The target was a transglycosylase SLT domain-containing protein, or possibly one domain of it: MTTRLILALAGLALLTACAAPKTAPDEQPAMALVEHRIPLHPNETPELRQKINRWADHYQLPRGLVHRLAIRESTHRPWARNGPYYGLFQILPATARSMGFQGQPNDLLDADTNLQYALKYLKGAYMVSDGDWDSAIMWYAKGYYYEAKRKGMLVATGLRKG

The starting design was an 88-residue minibinder: MEEVRKAYLKLLKSIDLEEFKKARKFMGSDLDLFMAKFNFGGEPSKEEFEKFFKKLNEFIEKFKEELSEEFLKEAKEFQEAFLKEVNE

Backbone model:
């Protein structure tokens, strides 16, 4: 019984291999799809994407949300400055300091530095938004202290020590 | 100040991101610095509130026909809540 099943499965395996000629030339369609799954955004480099995705994963934020915020705030430009706002996510130095930043404001033009502190702040916005992306982007832009207070989340978001 | 904070929160919820972007561009750092006081659990001074409302009313007057009725209502109620607080 097992020997006949093996021969039948071997025949089926050969048919599967032959019956998937599209997948034989495309035998790496998953790799090709991963490589083309999300085209780079304007101004985004492969290195910048890797940094963004790593920090998004670090804070357990959806990568899509983080990229959507980067589009809105700077169009993926770590060098962006607008008034008192710095870098990839256009963070105020005071906001970054509330998230633990201890450097100089211009250090926030470094992508990793900006990501480290801006995404910590976005995580809090995401939490008070109950995972709604539009609300998280709104709260990031407007500040969420009193929303966090209303929800009893000041400690959870890091806006107050527990 | 509890009613003032409640009115502030309602105002934030009433403005959409495109209206808010216009307000940031028009009011500049006066908006951002005023809101930063709230964003860290602080309280703007009476003078800071008065400066903010002057700029807010200028923004509203300039963009009145592009602003939602809900935002206009909440902006009025926020200013009224502040005036009630300082008068009593």
């Amino acid at each position: 019984m097992t020997t006949r099943l093996i021969l039948a499965l071997a025949g089926l395996a050969l048919l599967t291999a032959c019956a998937a000629p599209k997948t034989a030339p495309d035998e790496q369609p998953a790799m090709a799809l991963v490589e083309h799954r999300i085209p780079l955004h304007p101004n985004e480099t492969p290195e910048l994407r890797q940094k963004i995705n790593r920090w998004a994963d670090h804070y357990q934020l959806p990568r899509g949300l983080v990229h959507r915020l980067a589009i809105r705030e700077s169009t993926h430009r770590p060098w962006a400055r607008n008034g008192p706002y710095y870098g990839l996510f256009q963070i105020l130095p005071a906001t970054a300091r509330s998230m633990g930043f201890q450097g100089q404001p211009n250090d926030l033009l470094d992508a990793d530095t900006n990501l480290q502190y801006a995404l910590k702040y976005l995580k809090g916005a995401y939490m008070v938004s109950d995972g709604d992306w539009d609300s998280a982007i709104m709260w990031y832009a407007k500040g969420y202290y009193y929303e966090a207070k209303r929800k009893g989340m000041l400690v959870a978001t890091g806006l107050r020590k527990g | 100040m509890e009613e003032v904070r409640k009115a502030y929160l309602k105002l934030l919820k009433s403005i959409d991101l495109e209206e808010f972007k216009k307000a940031r561009k028009f009011m500049g750092s006066d908006l951002d610095l005023f809101m930063a006081k709230f964003n860290f659990g602080g309280e703007p001074s009476k003078e800071e509130f008065e400066k903010f409302f002057k700029k807010l009313n200028e923004f509203i007057e300039k963009f009145k026909e592009e602003l939602s009725e809900e935002f206009l209502k909440e902006a009025k109620e926020f200013q009224e809540a502040f005036l009630k607080e300082v008068n009593e």

The site centered on the target's stretch from Met138 to Arg150, where the aromatic rings of Trp139 and Tyr146 lay among charged residues, including Lys142 and Lys149. Arg72, Tyr85 and a patch around Ala94 completed the surface, which the binder met with three helices and nearby loops. Every structure and binding outcome here came from computation, and none was measured.

We began with Y8F, in the binder's first helix, where Tyr8 rested against the target's Tyr146. The mutation was predicted to be strongly deleterious, and no reliable bound arrangement emerged. Only a hydroxyl had been removed, which suggested that it mattered, although the modelled contacts did not show why.

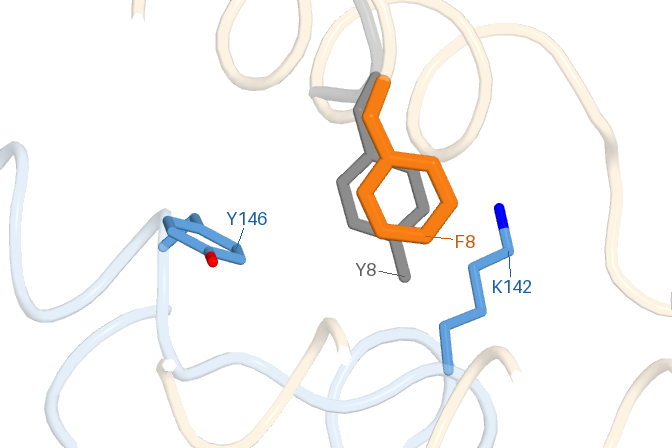
Y8F near the target's Lys142 and Tyr146, with the old side chain gray, the new one orange and target residues blue. Only one of the repeated predictions is pictured each time, with dashes for its possible hydrogen bonds; the text counts only contacts that most of the models share.

Next came E18G, in the second helix, where Glu18 just grazed the target's Arg72. The predicted effect was neutral, and the starting design remained the incumbent. Glycine made no lasting contact, so the glutamate had probably contributed little.

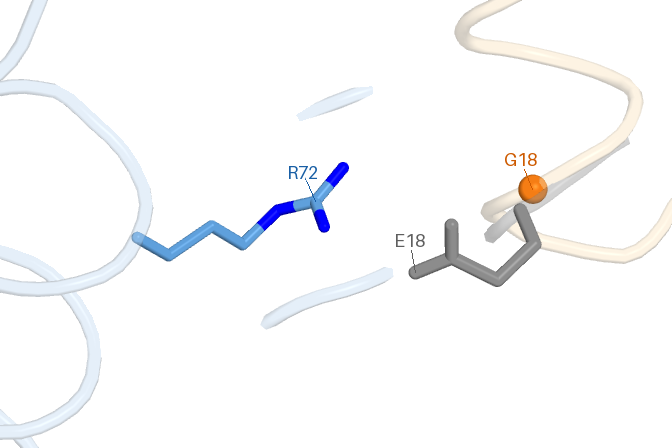
E18G beside the target's Arg72.

The third step combined R5I and G41V. The binder's Arg5, in the first helix, lay against the target's Tyr146 and hydrogen-bonded to it, close to the similarly charged Lys149. Gly41, in a binder loop, brushed the target's Tyr145 and Tyr146. Together they were predicted to be deleterious, leaving the binder's placement uncertain. Either the loss of a polar side chain or a stiffer loop could have been responsible.

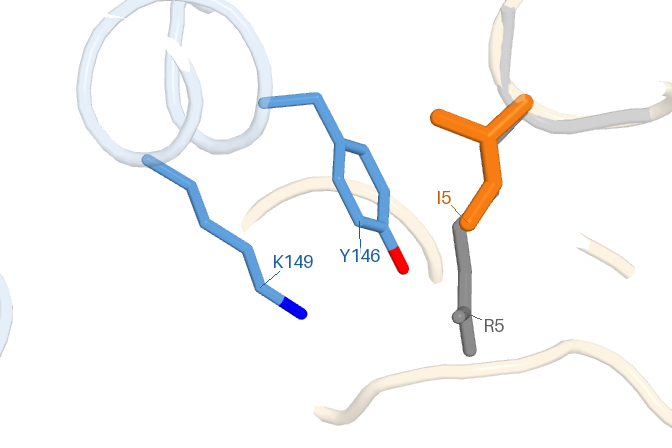
R5I with the target's Tyr146 and Lys149.

With N39F we moved to the third helix, where Asn39 hydrogen-bonded to the backbone of the target's Lys142 and sat against Gly143. This was predicted to be highly deleterious, with no dependable model of the complex. A phenyl ring cannot replace an amide's hydrogen bond, and it may also have been too large so near the target's backbone.

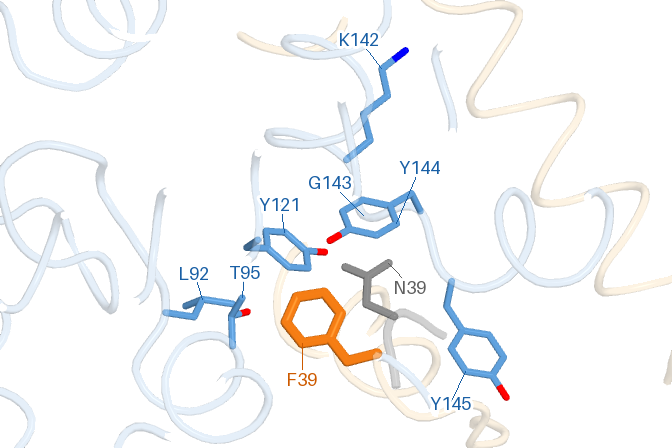
N39F, overlaid on the earlier pose, among target residues including Lys142, Gly143 and Tyr145.

L9H changed a first-helix leucine that leaned on the target's Trp139. The prediction was deleterious. Histidine still reached Trp139 and also touched Tyr146, but the binder's Lys13 lost its salt bridge to the target's Glu147. A polar ring perhaps suited this greasy spot less well and disturbed its neighbor.

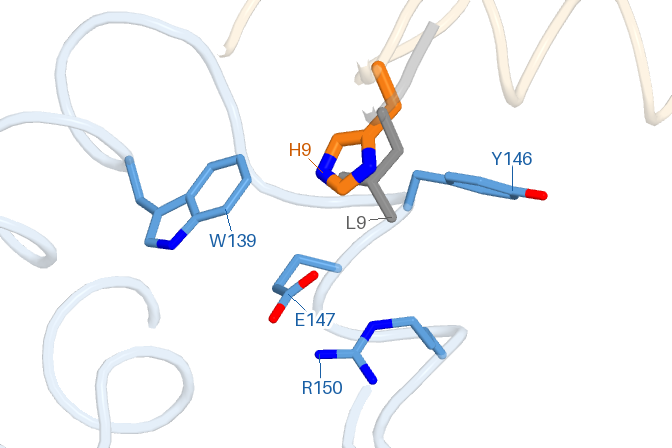
L9H with the target's Trp139, Tyr146, Glu147 and Arg150.

One turn along came L12F. The binder's Leu12 nestled against the target's Lys142 and hydrogen-bonded to it through its own backbone. A strongly deleterious effect was predicted, and the binder found no convincing position. Phenylalanine has the same backbone groups, so the shape of the side chain was the likely trouble.

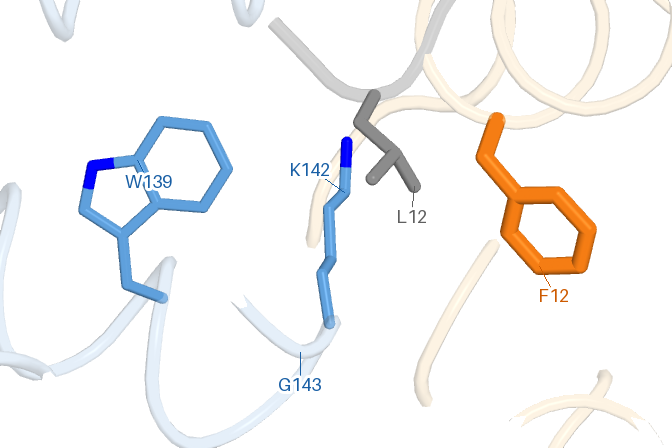
L12F near the target's Trp139, Lys142 and Gly143.

The following step paired L12K, at that same contact with Lys142, and K21F, at a second-helix lysine with no persistent target contact. The pair was predicted to be severely deleterious and gave no trustworthy complex. A new positive charge beside the target's Lys142 was a plausible cause, though K21F could not be excluded.

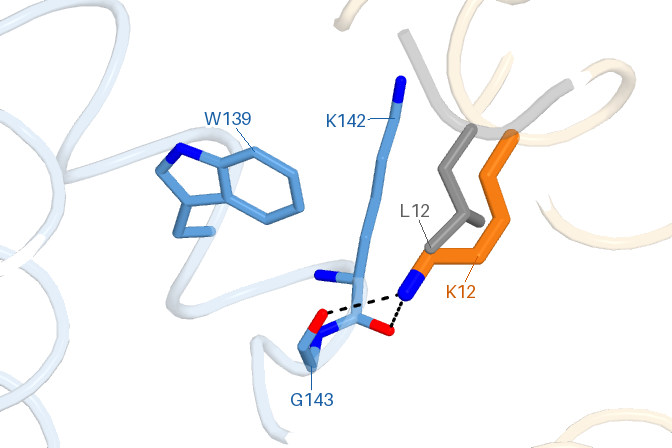
L12K near the target's Trp139, Lys142 and Gly143.

Then came Y8K with F20L. The binder's Tyr8 touched the target's Tyr146, while Phe20, in the second helix, covered the target's Ala141 and Lys142. This combination was predicted to be strongly deleterious, and its docking was unresolved. Given Y8F, losing the tyrosine might have been enough, but the two mutations were not separated.

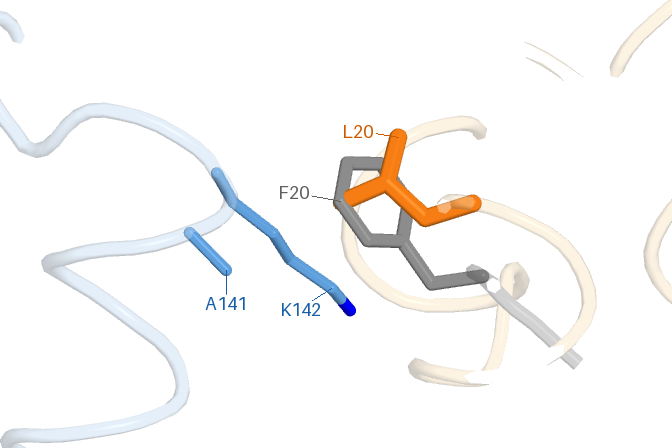
F20L with the target's Ala141 and Lys142.

L17H and F20V both altered the second helix, where Leu17 met the target's Arg72 and Met138, and Phe20 met Ala141 and Lys142. They were predicted to be highly deleterious, with no credible binding geometry. Making one side chain polar and the other much smaller may have eroded a shared hydrophobic patch.

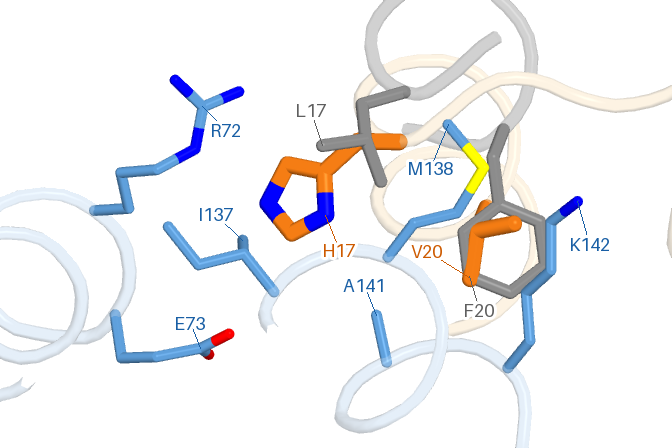
L17H and F20V among target residues including Arg72, Met138, Ala141 and Lys142.

Further along that helix, R24Y replaced an arginine lying against the target's Tyr85. Here the prediction was strongly deleterious, and the complex could not be modelled reliably. Arginine's long reach and flat, charged tip can suit an aromatic neighbor, and tyrosine presumably could not reproduce that fit.

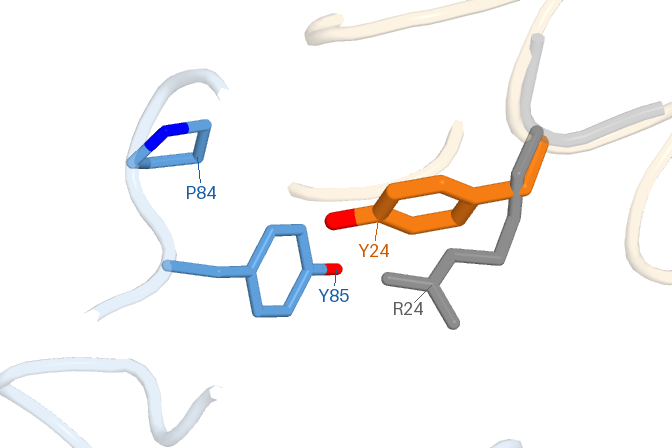
R24Y, overlaid on the earlier pose, with the target's Pro84 and Tyr85.

I15E was then combined with R24M. Ile15, in a binder loop, made a backbone hydrogen bond to the target's Lys142, and Arg24 lay against Tyr85. The predicted result was severely deleterious, with no settled placement. Methionine lacked arginine's polar tip, while glutamate might have distorted the loop, and either could have done the damage.

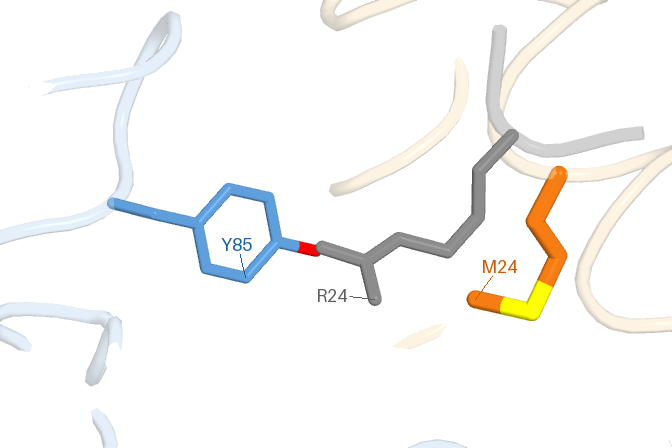
R24M, overlaid on the earlier pose, with the target's Tyr85.

G41E changed the loop glycine that skimmed the target's Tyr145 and Tyr146. It was predicted to be strongly deleterious, and no clear bound structure resulted. Such light contacts hardly explained this. Glycine may have permitted a backbone turn or a close approach that larger residues could not, which would also fit the earlier pair containing G41V.

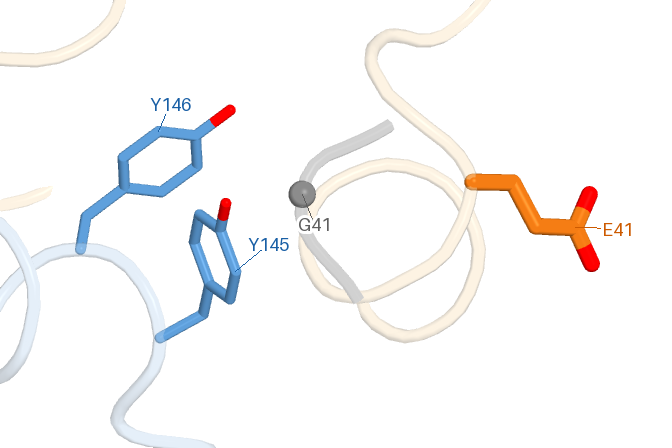
G41E, overlaid on the earlier pose, with the target's Tyr145 and Tyr146.

Next door, F40Q replaced a third-helix phenylalanine pressed against the target's Ala94, Thr95 and Ser98. The mutation was predicted to be beneficial, and this design became the incumbent. Glutamine only brushed the target's Ala94 and Tyr145, so added contact was not the explanation. Perhaps a bulky hydrophobic ring had been a poor match for that small, partly polar patch.

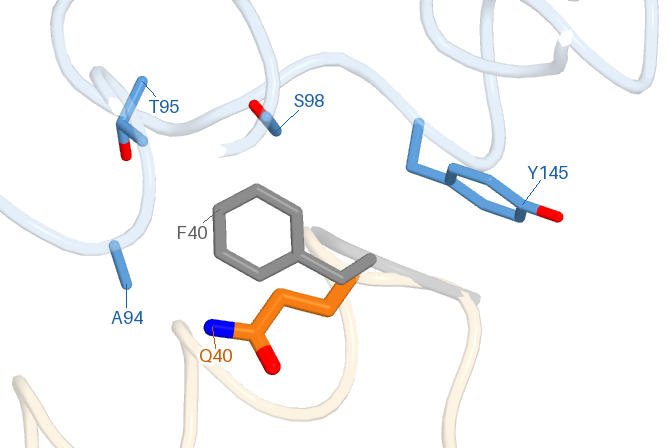
F40Q with the target's Ala94, Thr95, Ser98 and Tyr145.

On that background came K13R, in the first helix. Lys13 lay along the target's Trp139 and formed a salt bridge with Glu147, near the positive Arg150. The swap was predicted to be deleterious and was not kept. Arginine had the same partners, so the contacts left this unexplained, though its broader tip may have sat less comfortably near Arg150.

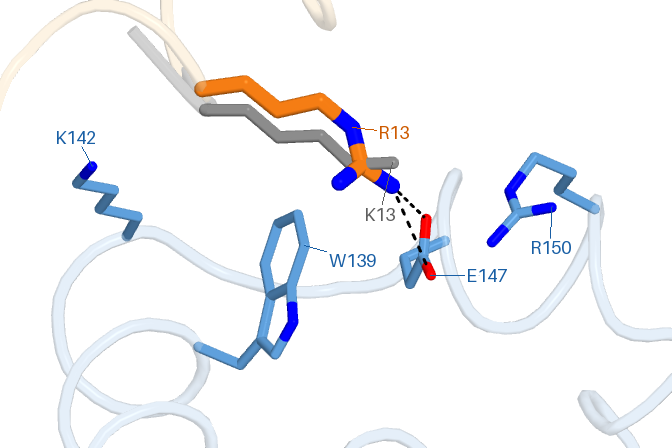
K13R with the target's Trp139, Lys142, Glu147 and Arg150.

F38M changed a third-helix ring resting on the target's Tyr146. A beneficial effect was predicted, and it joined F40Q in the incumbent. Methionine kept the contact, while the binder's Arg5 lost its hydrogen bond to Tyr146. The contacts offered no clear reason for the gain, but a flexible side chain may have fitted the tyrosine more easily.

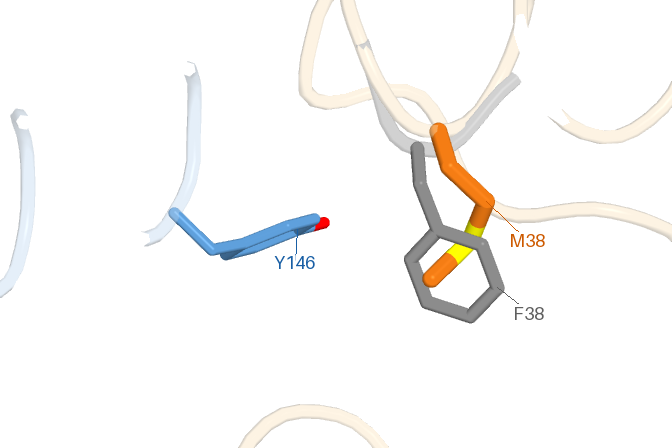
F38M against the target's Tyr146.

R5E and F20L were then made together. The binder's Arg5 still touched the target's Tyr146, close to the positive Lys149, and Phe20 now touched only Lys142. The pair was predicted to be beneficial and was carried forward. Glu5 stayed against Tyr146 and formed a salt bridge with Lys149, while Leu20 reached both Ala141 and Lys142. Elsewhere, the binder's Leu9 gained contact with the target's Arg150, and Arg24 hydrogen-bonded to the backbone of Ala141. Turning repulsion into attraction was an appealing explanation, but leucine may also have let the helix settle closer, so neither mutation could claim the credit. Leucine's presence here did point toward Y8K as the problem in the earlier pair.

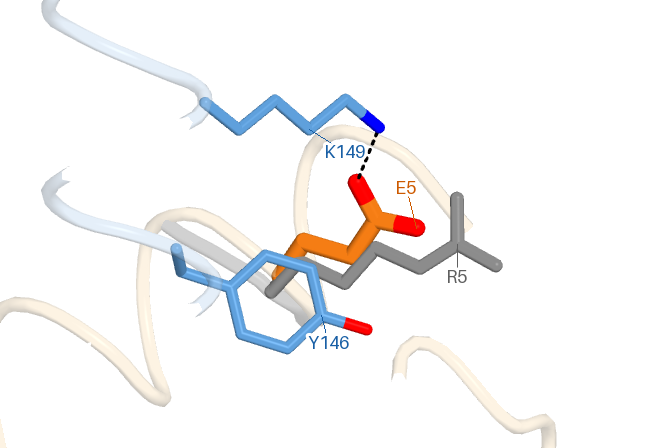
R5E with the target's Tyr146 and Lys149.

The best design carried R5E, F20L, F38M and F40Q, had a confidently modelled interface, and was predicted to bind far better than the start: MEEVEKAYLKLLKSIDLEELKKARKFMGSDLDLFMAKMNQGGEPSKEEFEKFFKKLNEFIEKFKEELSEEFLKEAKEFQEAFLKEVNE

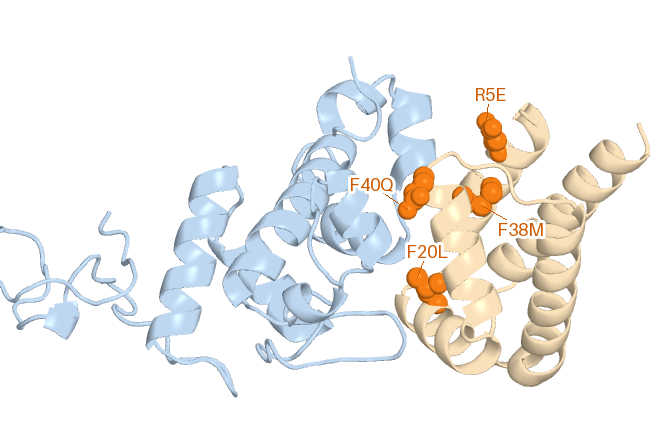
The whole final complex, with the target pale blue, the binder pale orange and side chains that differ from the start as orange spheres.

So what did this target want? The predictions favored a binder that surrounded the target's Lys142, with leucines at binder positions 12, 17 and 20, Met35 alongside, backbone hydrogen bonds from Leu12 and Ile15, and the amide of Asn39 bonded to the target's backbone. Against the target's Tyr146 they favored tyrosine at position 8 and methionine at 38, and against Trp139, leucine at 9.

Around that core, the favored design matched charges, with the binder's Glu5 facing Lys149 and Lys13 facing Glu147. Its Arg24 and Asp32 hydrogen-bonded to the target's Tyr85, though Asp32, like Met35, was never varied. Position 40 did better with glutamine, and position 41 with its original glycine.

The predictions argued against new rings at binder positions 9, 12, 24 and 39, and against even the conservative swaps Y8F and K13R. They favored a close fit and suitable polar partners over extra bulk.